Side-chain edits in an antibody Fv against a SnoaL-like domain-containing protein

The surface that this antibody covers on its target, a SnoaL-like domain-containing protein, is built from two helical stretches, a loop leading into the first, and the C-terminal tail following the second. It mixes nonpolar side chains with polar ones, including a lysine on the first helix and another in the tail.

Target sequence: MTMTGLDAWYGYMKSHDLGALRELLHPDAVFESPVVHTPQRGRDITFKYLASAEKVLGGPGFKYVGEWRNATGAVLEFENEIDGIKLNGVDIITFDDSGLITHFKVMVRPLKAINLLHRLMGEQLAAMSKPS

Starting design: VH: QVQLVQSGAEVKKPGSSVKVSCKASGGDFGNYFIHWVRQAPGQGLEWMGIILVAFGATYYNQRFKGRVTITADESTSTAYMELSSLRSEDTAVYYCARADLASPHPNALDVWGQGTLVTVSS VL: DIVMTQTPLSLSVTPGQPASISCRSSQSLVDSNGKIWLHWYLQKPGQSPQLLIYEGSNRFSGVPDRFSGSGSGTDFTLKISRVEAEDVGVYYCMQAYTKPYTFGQGTKLEIK

Modelled complex:
């Protein structure tokens, strides 16, 4: 159910619980980064990207500012400011009938924000080889 | 299935630079961590540095004091290691090795190149 | 830098007999989730290194079950239950807990 999946996503966004995040993902989930062209296929790599994005974007400056939904998914517009750079983007999320995320695509503006995220996400993903 | 093929052996003079290539086949190169590891004759393994290919994020062993530069070109699926200001003690076999961000063991070197002998002599 | 110390540096084993290689780290390689950031490699004569054991105890694909890894904290062991001629080479432990990553000195295994 699309409404159940979106409610669970908002629940994760409030709790910041990475265990809850993993449980939201379909085994075949696909993640599309705003900074790397190639889609990332599978729950484990999708989780790595989303967990890293939580550390990069998940500060108190993050807020959703718009929401559009249909029977199978939602587009969630967000704003943030990181290192003095304002950013604006969208999470495009698709759910299966049970409410699991099957596709998660992120787009971001402006160019300076994309470049900042490229650097910060790369640093965060590289740090996953030594979790602390 | 995944293979790493390195460039051929080189003979260099002290003070010069060498650039070794490492071409990957059979996978999603952007998701690779490419490590560089060297082995002096009769000696053990020494880790030089790493790149996460899709992001260009690098880390270098400070032992080399900025003499190492690691790059990658996704369009050719090739990583490079350049070692500058060569000395005789840099004579070694240089290996590239990968870990795959997408694998269950993203910090283990599960595919290695064949090695490239670099000889530094006057 | 984390110092990795292997013992012995060389061993000579009769075929069919067990072998044991110790690796000791200068600090713990176990993270707060219990993950062990230690790997074992074998370099056969004239070849590149190959992964044997990852994360302390997990056999890599294609590695015979006579190889096993154990240990935690700072003290790790690679065991070969019955050494075969194809097992000759130099065994290295490696830590991936903190950069720069470091290897032990290597343990040369020979057949008597």
């Amino acid at each position: 159910m699309t409404m159940t999946g979106l409610d669970a996503w908002y629940g994760y966004m409030k709790s910041h619980d990475l265990g809850a995040l993993r449980e939201l993902l379909h085994p075949d989930a696909v993640f599309e980064s705003p900074v790397v062209h190639t889609p990332q296929r599978g729950r484990d790599i999708t989780f790595k990207y989303l967990a890293s994005a939580e550390k990069v974007l998940g500060g108190p400056g993050f807020k959703y500012v718009g929401e559009w939904r249909n029977a199978t998914g939602a587009v969630l517009e967000f704003e943030n400011e990181i290192d003095g750079i304002k950013l604006n983007g969208v999470d495009i999320i698709t759910f299966d009938d049970s409410g699991l995320i099957t596709h998660f695509k992120v787009m971001v503006r402006p160019l300076k924000a994309i470049n900042l995220l490229h650097r910060l996400m790369g640093e965060q993903l590289a740090a996953m080889s030594k979790p602390s | 299935q995944v293979q790493l093929v390195q460039s051929g052996a080189e003979v260099k003079k002290p003070g010069s630079s060498v650039k070794v290539s490492c071409k990957a086949s059979g996978g999603d190169f952007g998701n690779y961590f490419i490590h560089w590891v060297r082995q002096a004759p009769g000696q053990g393994l020494e880790w030089m540095g790493i790149i996460l290919v899709a992001f260009g994020a690098t880390y270098y062993n400070q032992r080399f004091k900025g003499r190492v530069t690691i790059t990658a070109d996704e369009s050719t699926s090739t990583a490079y290691m350049e070692l500058s200001s060569l000395r005789s003690e840099d004579t070694a076999v240089y290996y590239c090795a990968r870990a795959d961000l997408a694998s269950p063991h993203p910090n283990a070197l599960d595919v290695w190149g064949q090695g490239t002998l670099v000889t530094v002599s006057s | 830098d984390i110092v990795m110390t292997q013992t012995p540096l060389s061993l000579s084993v009769t075929p069919g007999q067990p072998a044991s290689i110790s690796c000791r780290s200068s600090q713990s390689l176990v993270d707060s989730n219990g993950k062990i950031w230690l790997h074992w490699y074998l370099q056969k004569p004239g070849q590149s290194p190959q992964l044997l054991i990852y994360e302390g105890s997990n056999r890599f694909s294609g590695v015979p079950d006579r190889f096993s890894g154990s240990g935690s904290g700072t003290d790790f062991t690679l065991k070969i239950s019955r050494v075969e001629a194809e097992d000759v080479g130099v065994y290295y432990c490696m830590q991936a807990y903190t950069k720069p990553y470091t290897f032990g000195q290597g343990t040369k295994l020979e057949i008597k």

HC and LC mark residues of the antibody's heavy and light chains, numbered sequentially along each chain. Each variant is compared with the template, the best design up to that point. All structures and changes in binding are computed predictions, with no measurement to confirm them.

1. LC T98V replaces a hydroxyl with a methyl group in CDR-L3, where the threonine only grazes target K130. Predicted binding is essentially unchanged, and the edit is not kept. Valine is just as peripheral, and contacts gained elsewhere with target V35 and M128 may offset those that LC W37 loses with the tail.

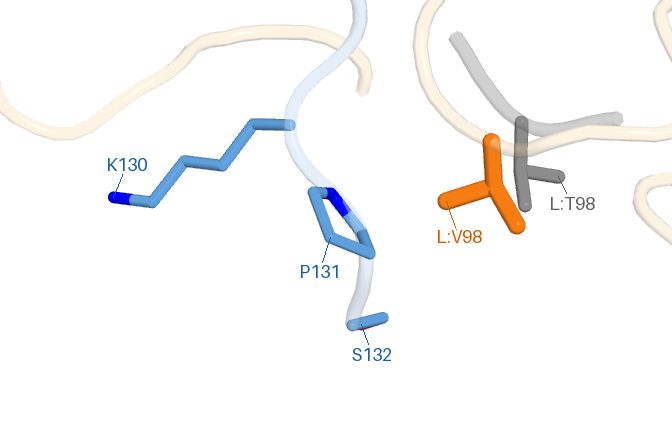
LC T98V beside target K130, P131 and S132, with the old side chain gray, the new one orange and target residues blue. Here and below, any dashes link polar atoms that lie close in one sampled model; the text follows the consensus of the predictions, so the two can differ.

2. HC F55H alters a CDR-H2 phenylalanine that lies against target V36, Y49, H118, M121, G122 and L125. The edit is predicted to weaken binding greatly and is discarded. No reliable pose emerges, but a smaller, more polar ring plausibly suits this largely nonpolar pocket poorly.

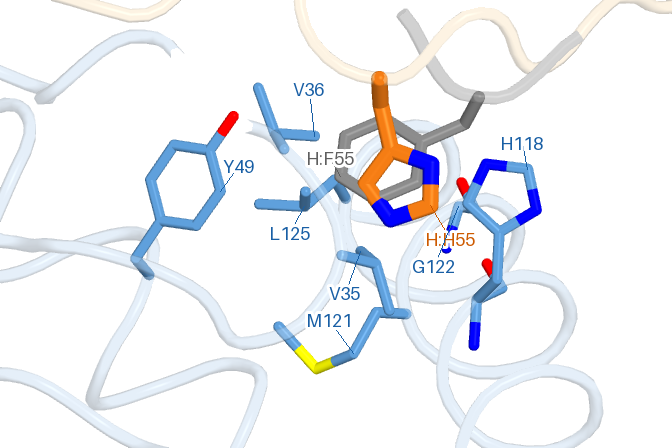
HC F55H among target V35, V36, Y49, H118, M121, G122 and L125.

3. LC Y97W enlarges a CDR-L3 residue that has only marginal contact with target K130. The modelled interface improves, and this variant becomes the template. Tryptophan rests against the lysine and forms a backbone hydrogen bond to it, so the gain may reflect a better-seated loop as much as the ring itself.

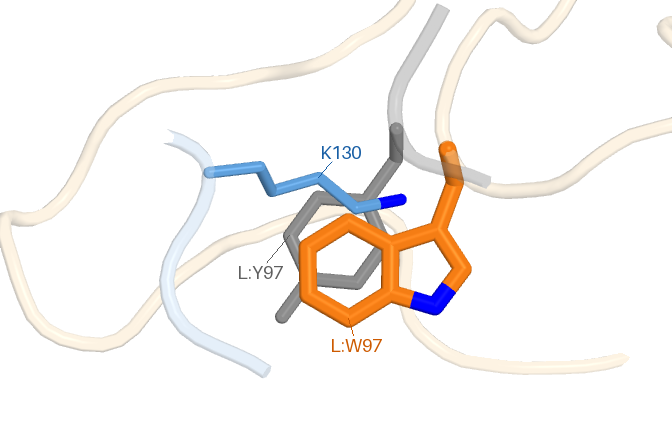
LC Y97W beside target K130.

4. HC A57V adds two methyl groups to a CDR-H2 alanine that touches target G122. The edit is predicted to strengthen binding and joins LC Y97W in the template. Valine reaches both G122 and E123 of the target. Glycine leaves the helix surface exposed, and a larger nonpolar side chain probably covers it more fully.

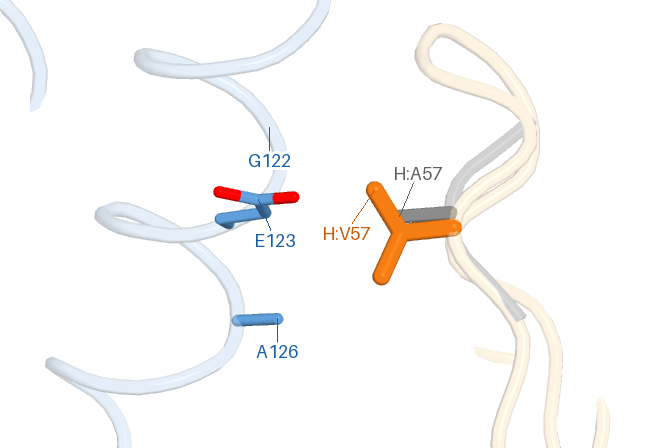
HC A57V with target G122, E123 and A126.

5. HC F33W expands the CDR-H1 ring that sits on target A126. The modelled interface deteriorates sharply, so phenylalanine stays. Tryptophan touches the same alanine and gains no partner, while HC S103 loses its backbone hydrogen bond to target K48. The extra bulk may displace CDR-H3.

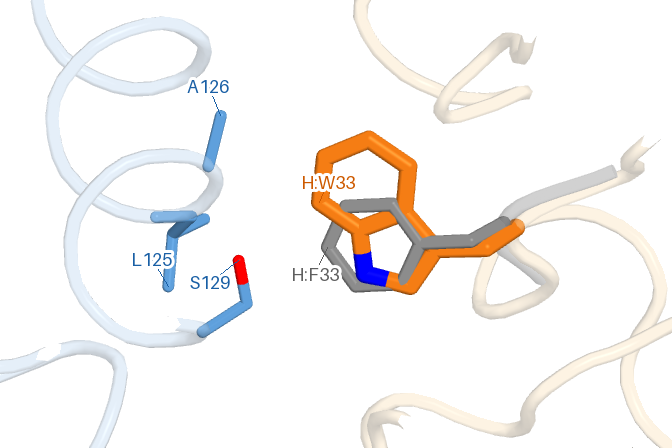
HC F33W with target L125, A126 and S129.

6. HC A102E puts a negative charge in CDR-H3, where alanine contacts target I45. This is predicted to diminish binding and is not retained. Glutamate still meets the isoleucine but forms no salt bridge with nearby target R41 or K48. Its carboxylate probably loses some contact with water and gets little in return.

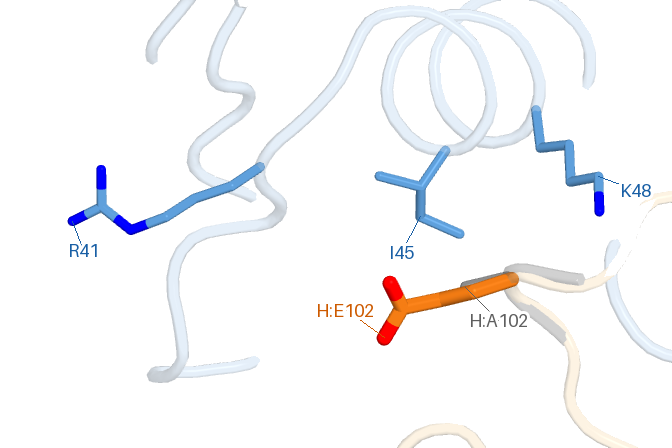
HC A102E near target R41, I45 and K48.

7. HC F55L substitutes an aliphatic side chain for the ring that spans target V36, Y49 and the second helix. Binding is predicted to weaken markedly, and the template stands. Leucine contacts only target V36, with a backbone hydrogen bond to target H118. Other contacts rearrange, and the hydrogen bond from HC N31 to target Q40 disappears. Hydrophobicity alone seems insufficient without the ring's reach and shape.

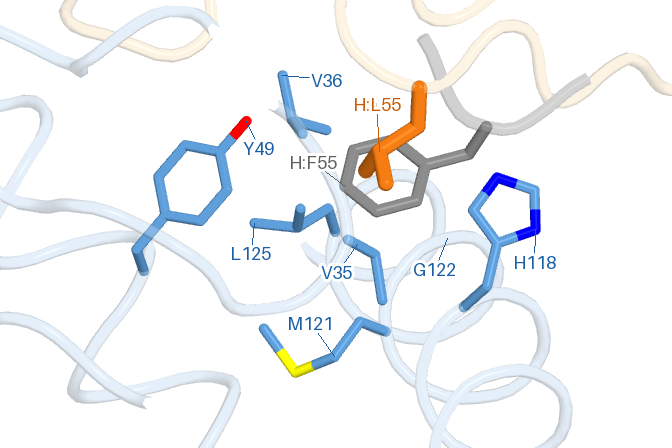
HC F55L among target V35, V36, Y49, H118, M121, G122 and L125.

8. HC V57G removes the side chain covering target G122 and E123. The edit is predicted to diminish binding severely, and valine is retained. The complex cannot be modelled with confidence, although lost packing and a more flexible CDR-H2 are both plausible causes.

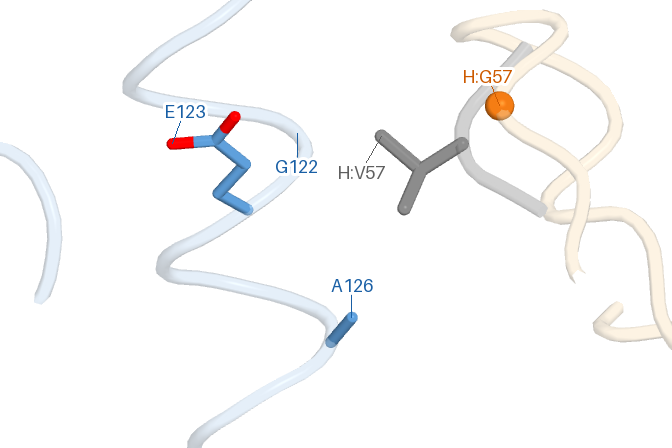
HC V57G with target G122, E123 and A126.

9. LC S32N lengthens a CDR-L1 residue that hydrogen-bonds to the backbone of target S132. Predicted binding holds steady, and serine stays. Asparagine loses the bond and only brushes target P131 and S132. A bond to the last residue of a chain, which is often mobile and solvated, is probably worth little.

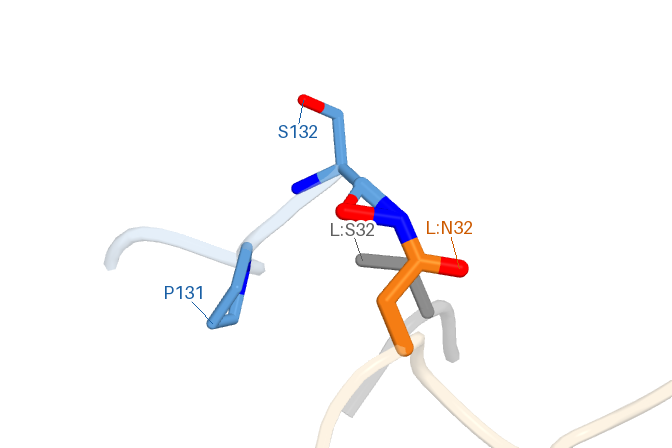
LC S32N beside target P131 and S132.

10. HC V57F places an aromatic ring where valine meets target G122 and E123. The modelled interface is about as good as before, leaving the template unchanged. Phenylalanine keeps both contacts and extends to target A126, but HC L52 loses its own contact with that alanine. The ring may simply redistribute the packing.

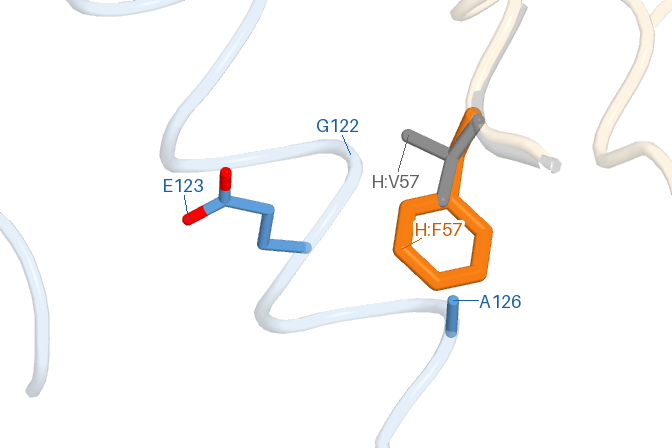
HC V57F with target G122, E123 and A126.

11. LC W97D exchanges the tryptophan that packs and hydrogen-bonds with target K130 for a small acid. Little change in binding is predicted, and tryptophan remains. Aspartate preserves the packing and the backbone bond and adds a salt bridge to the lysine, while HC N107 gains a hydrogen bond to the backbone of target S129. The cost of desolvating the charges may cancel these gains. Two very different residues thus fare alike, which suggests that their shared hold on the lysine is what matters.

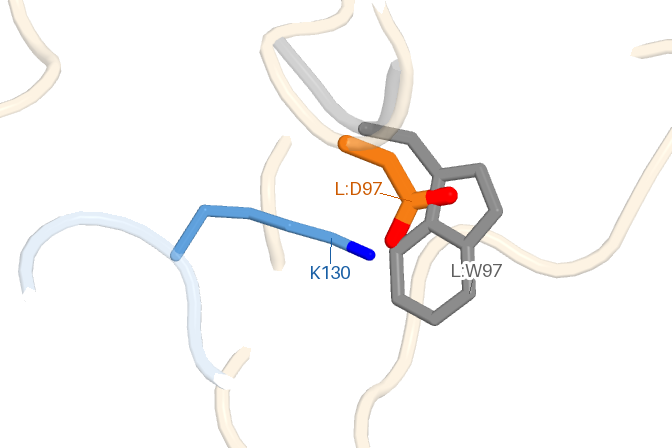
LC W97D beside target K130.

12. LC W37Y changes a framework residue lying against target S129 and K130. The edit is predicted to be roughly neutral for binding and is set aside. Tyrosine contacts target K130 and P131 instead, so either aromatic appears able to support the tail.

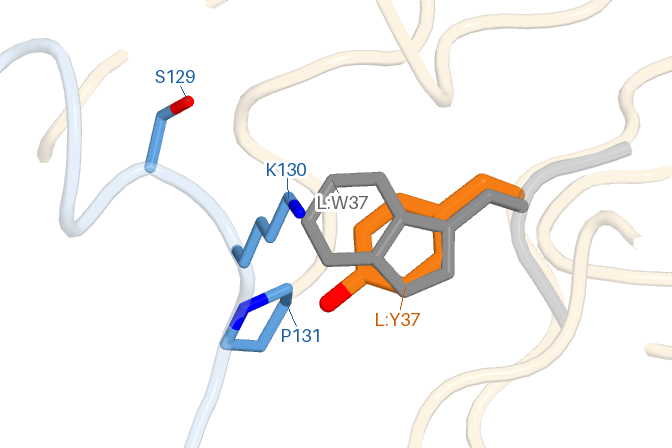
LC W37Y with target S129, K130 and P131.

13. HC F55V puts a short, branched side chain in place of the ring lodged between target V36, Y49 and the second helix. It is predicted to weaken binding greatly and is dropped. There is no dependable pose from which to read contacts, but valine is probably too short to span the pocket, in keeping with the leucine result.

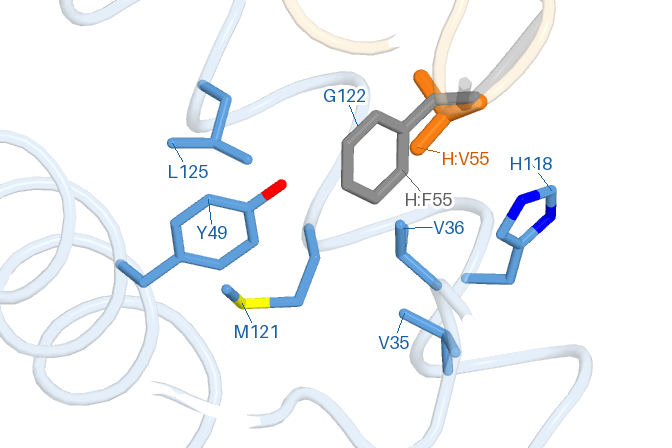
HC F55V laid onto the template's pose, with target V35, V36, Y49, H118, M121, G122 and L125.

14. HC H105A trims a CDR-H3 histidine that has no persistent contact with the target. Predicted binding stays level, and the template is kept. Alanine also finds no partner, suggesting that the imidazole contributes little to recognition.

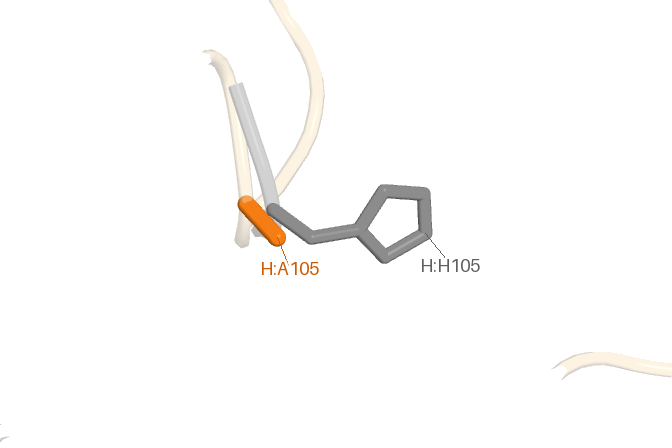
HC H105A, with no target residue close enough to be drawn.

15. HC P106G frees the backbone at a CDR-H3 proline that lightly touches target K48. The modelled interface neither improves nor deteriorates appreciably, so proline stays. Glycine makes no lasting contact, and HC S103 loses its backbone hydrogen bond to that lysine. Since the loss is tolerated here, it is unlikely to be the whole explanation for HC F33W.

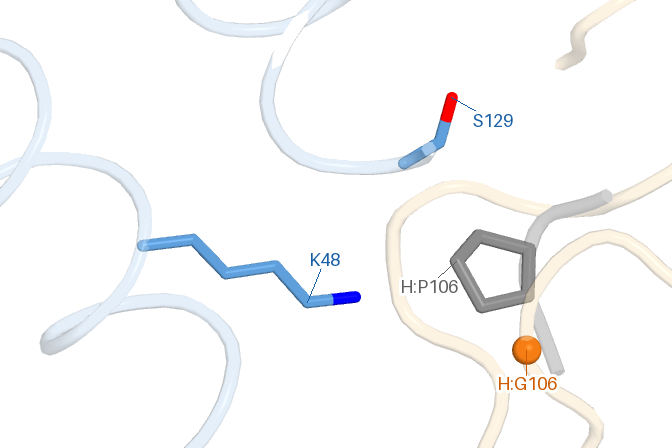
HC P106G near target K48 and S129.

16. HC N31Y introduces a large ring in CDR-H1, where asparagine hydrogen-bonds to target Q40. The modelled interface deteriorates substantially, and the edit is rejected. Tyrosine leans on the glutamine and bonds to the backbone of target R41 instead. HC L101 gains packing with target K48, but HC A54 loses both its contact with target V36 and its backbone bond to target H118. Accommodating the ring may pull CDR-H2 out of position.

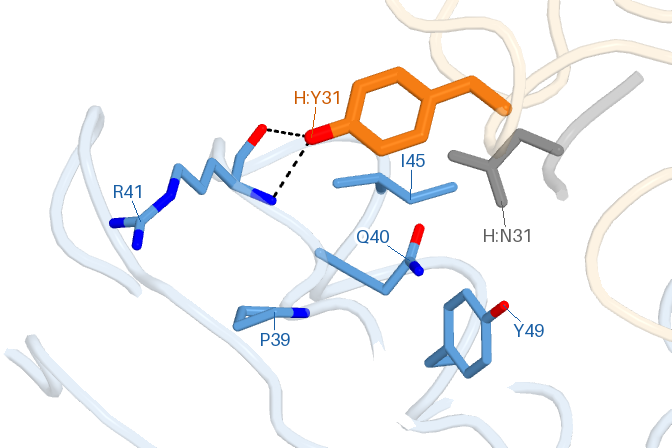
HC N31Y with target P39, Q40, R41, I45 and Y49.

17. HC A108V enlarges a CDR-H3 alanine that makes no sustained contact with the target. The edit is predicted to boost binding and enters the template. Valine does not engage the target either, so contacts do not explain the gain. It might support the loop's conformation from within the antibody.

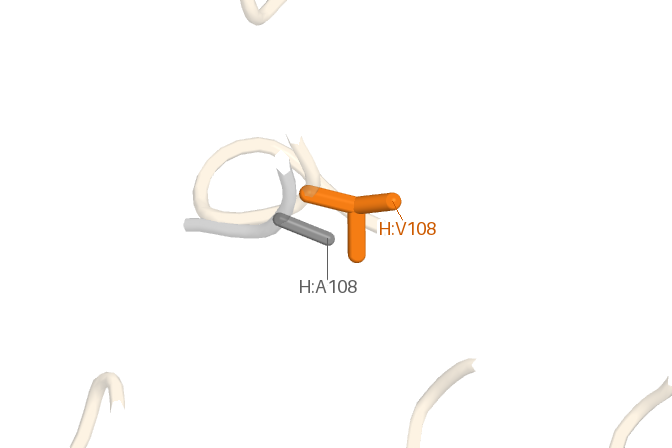
HC A108V, with no target residue close enough to be drawn.

The best design overall is HC A57V + HC A108V + LC Y97W. It is predicted to bind far more strongly than the starting design, and its interface is modelled with confidence.

Final design: VH: QVQLVQSGAEVKKPGSSVKVSCKASGGDFGNYFIHWVRQAPGQGLEWMGIILVAFGVTYYNQRFKGRVTITADESTSTAYMELSSLRSEDTAVYYCARADLASPHPNVLDVWGQGTLVTVSS VL: DIVMTQTPLSLSVTPGQPASISCRSSQSLVDSNGKIWLHWYLQKPGQSPQLLIYEGSNRFSGVPDRFSGSGSGTDFTLKISRVEAEDVGVYYCMQAWTKPYTFGQGTKLEIK

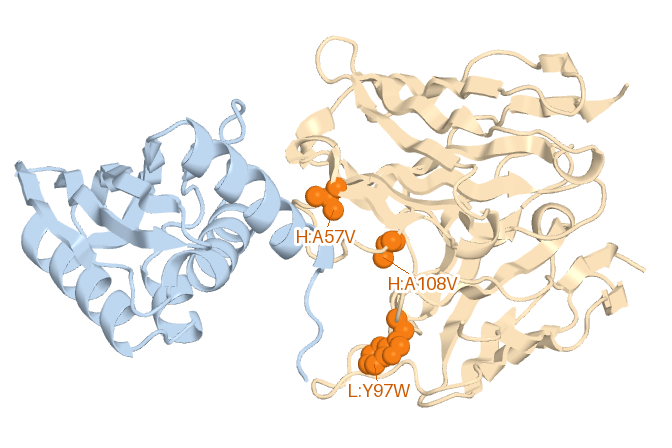
The final complex, with the target pale blue, the binder pale orange and side chains that differ from the start as orange spheres.

Against this target, the predictions favor a closely fitted nonpolar center. HC F55 fills the pocket formed by target V35, V36, Y49 and the second helix, and none of the three replacements tried comes close to it. Along that helix, HC F33, L52 and L101 cover target L125 and A126, while HC position 57 does best with valine or phenylalanine over target G122 and E123. At the polar margins, the models favor HC N31 bonded to target Q40 and a residue at LC position 97, tryptophan or aspartate, that holds target K130 through packing and a backbone hydrogen bond. Valine is preferred to alanine at HC position 108, apparently for indirect reasons.

The other light-chain positions tested near the tail tolerate modest changes without predicted benefit. The edits to avoid, according to the models, are smaller or more polar residues at HC 55, glycine at HC 57, added aromatic bulk at HC 31 or 33, and an unpaired negative charge at HC 102 against target I45.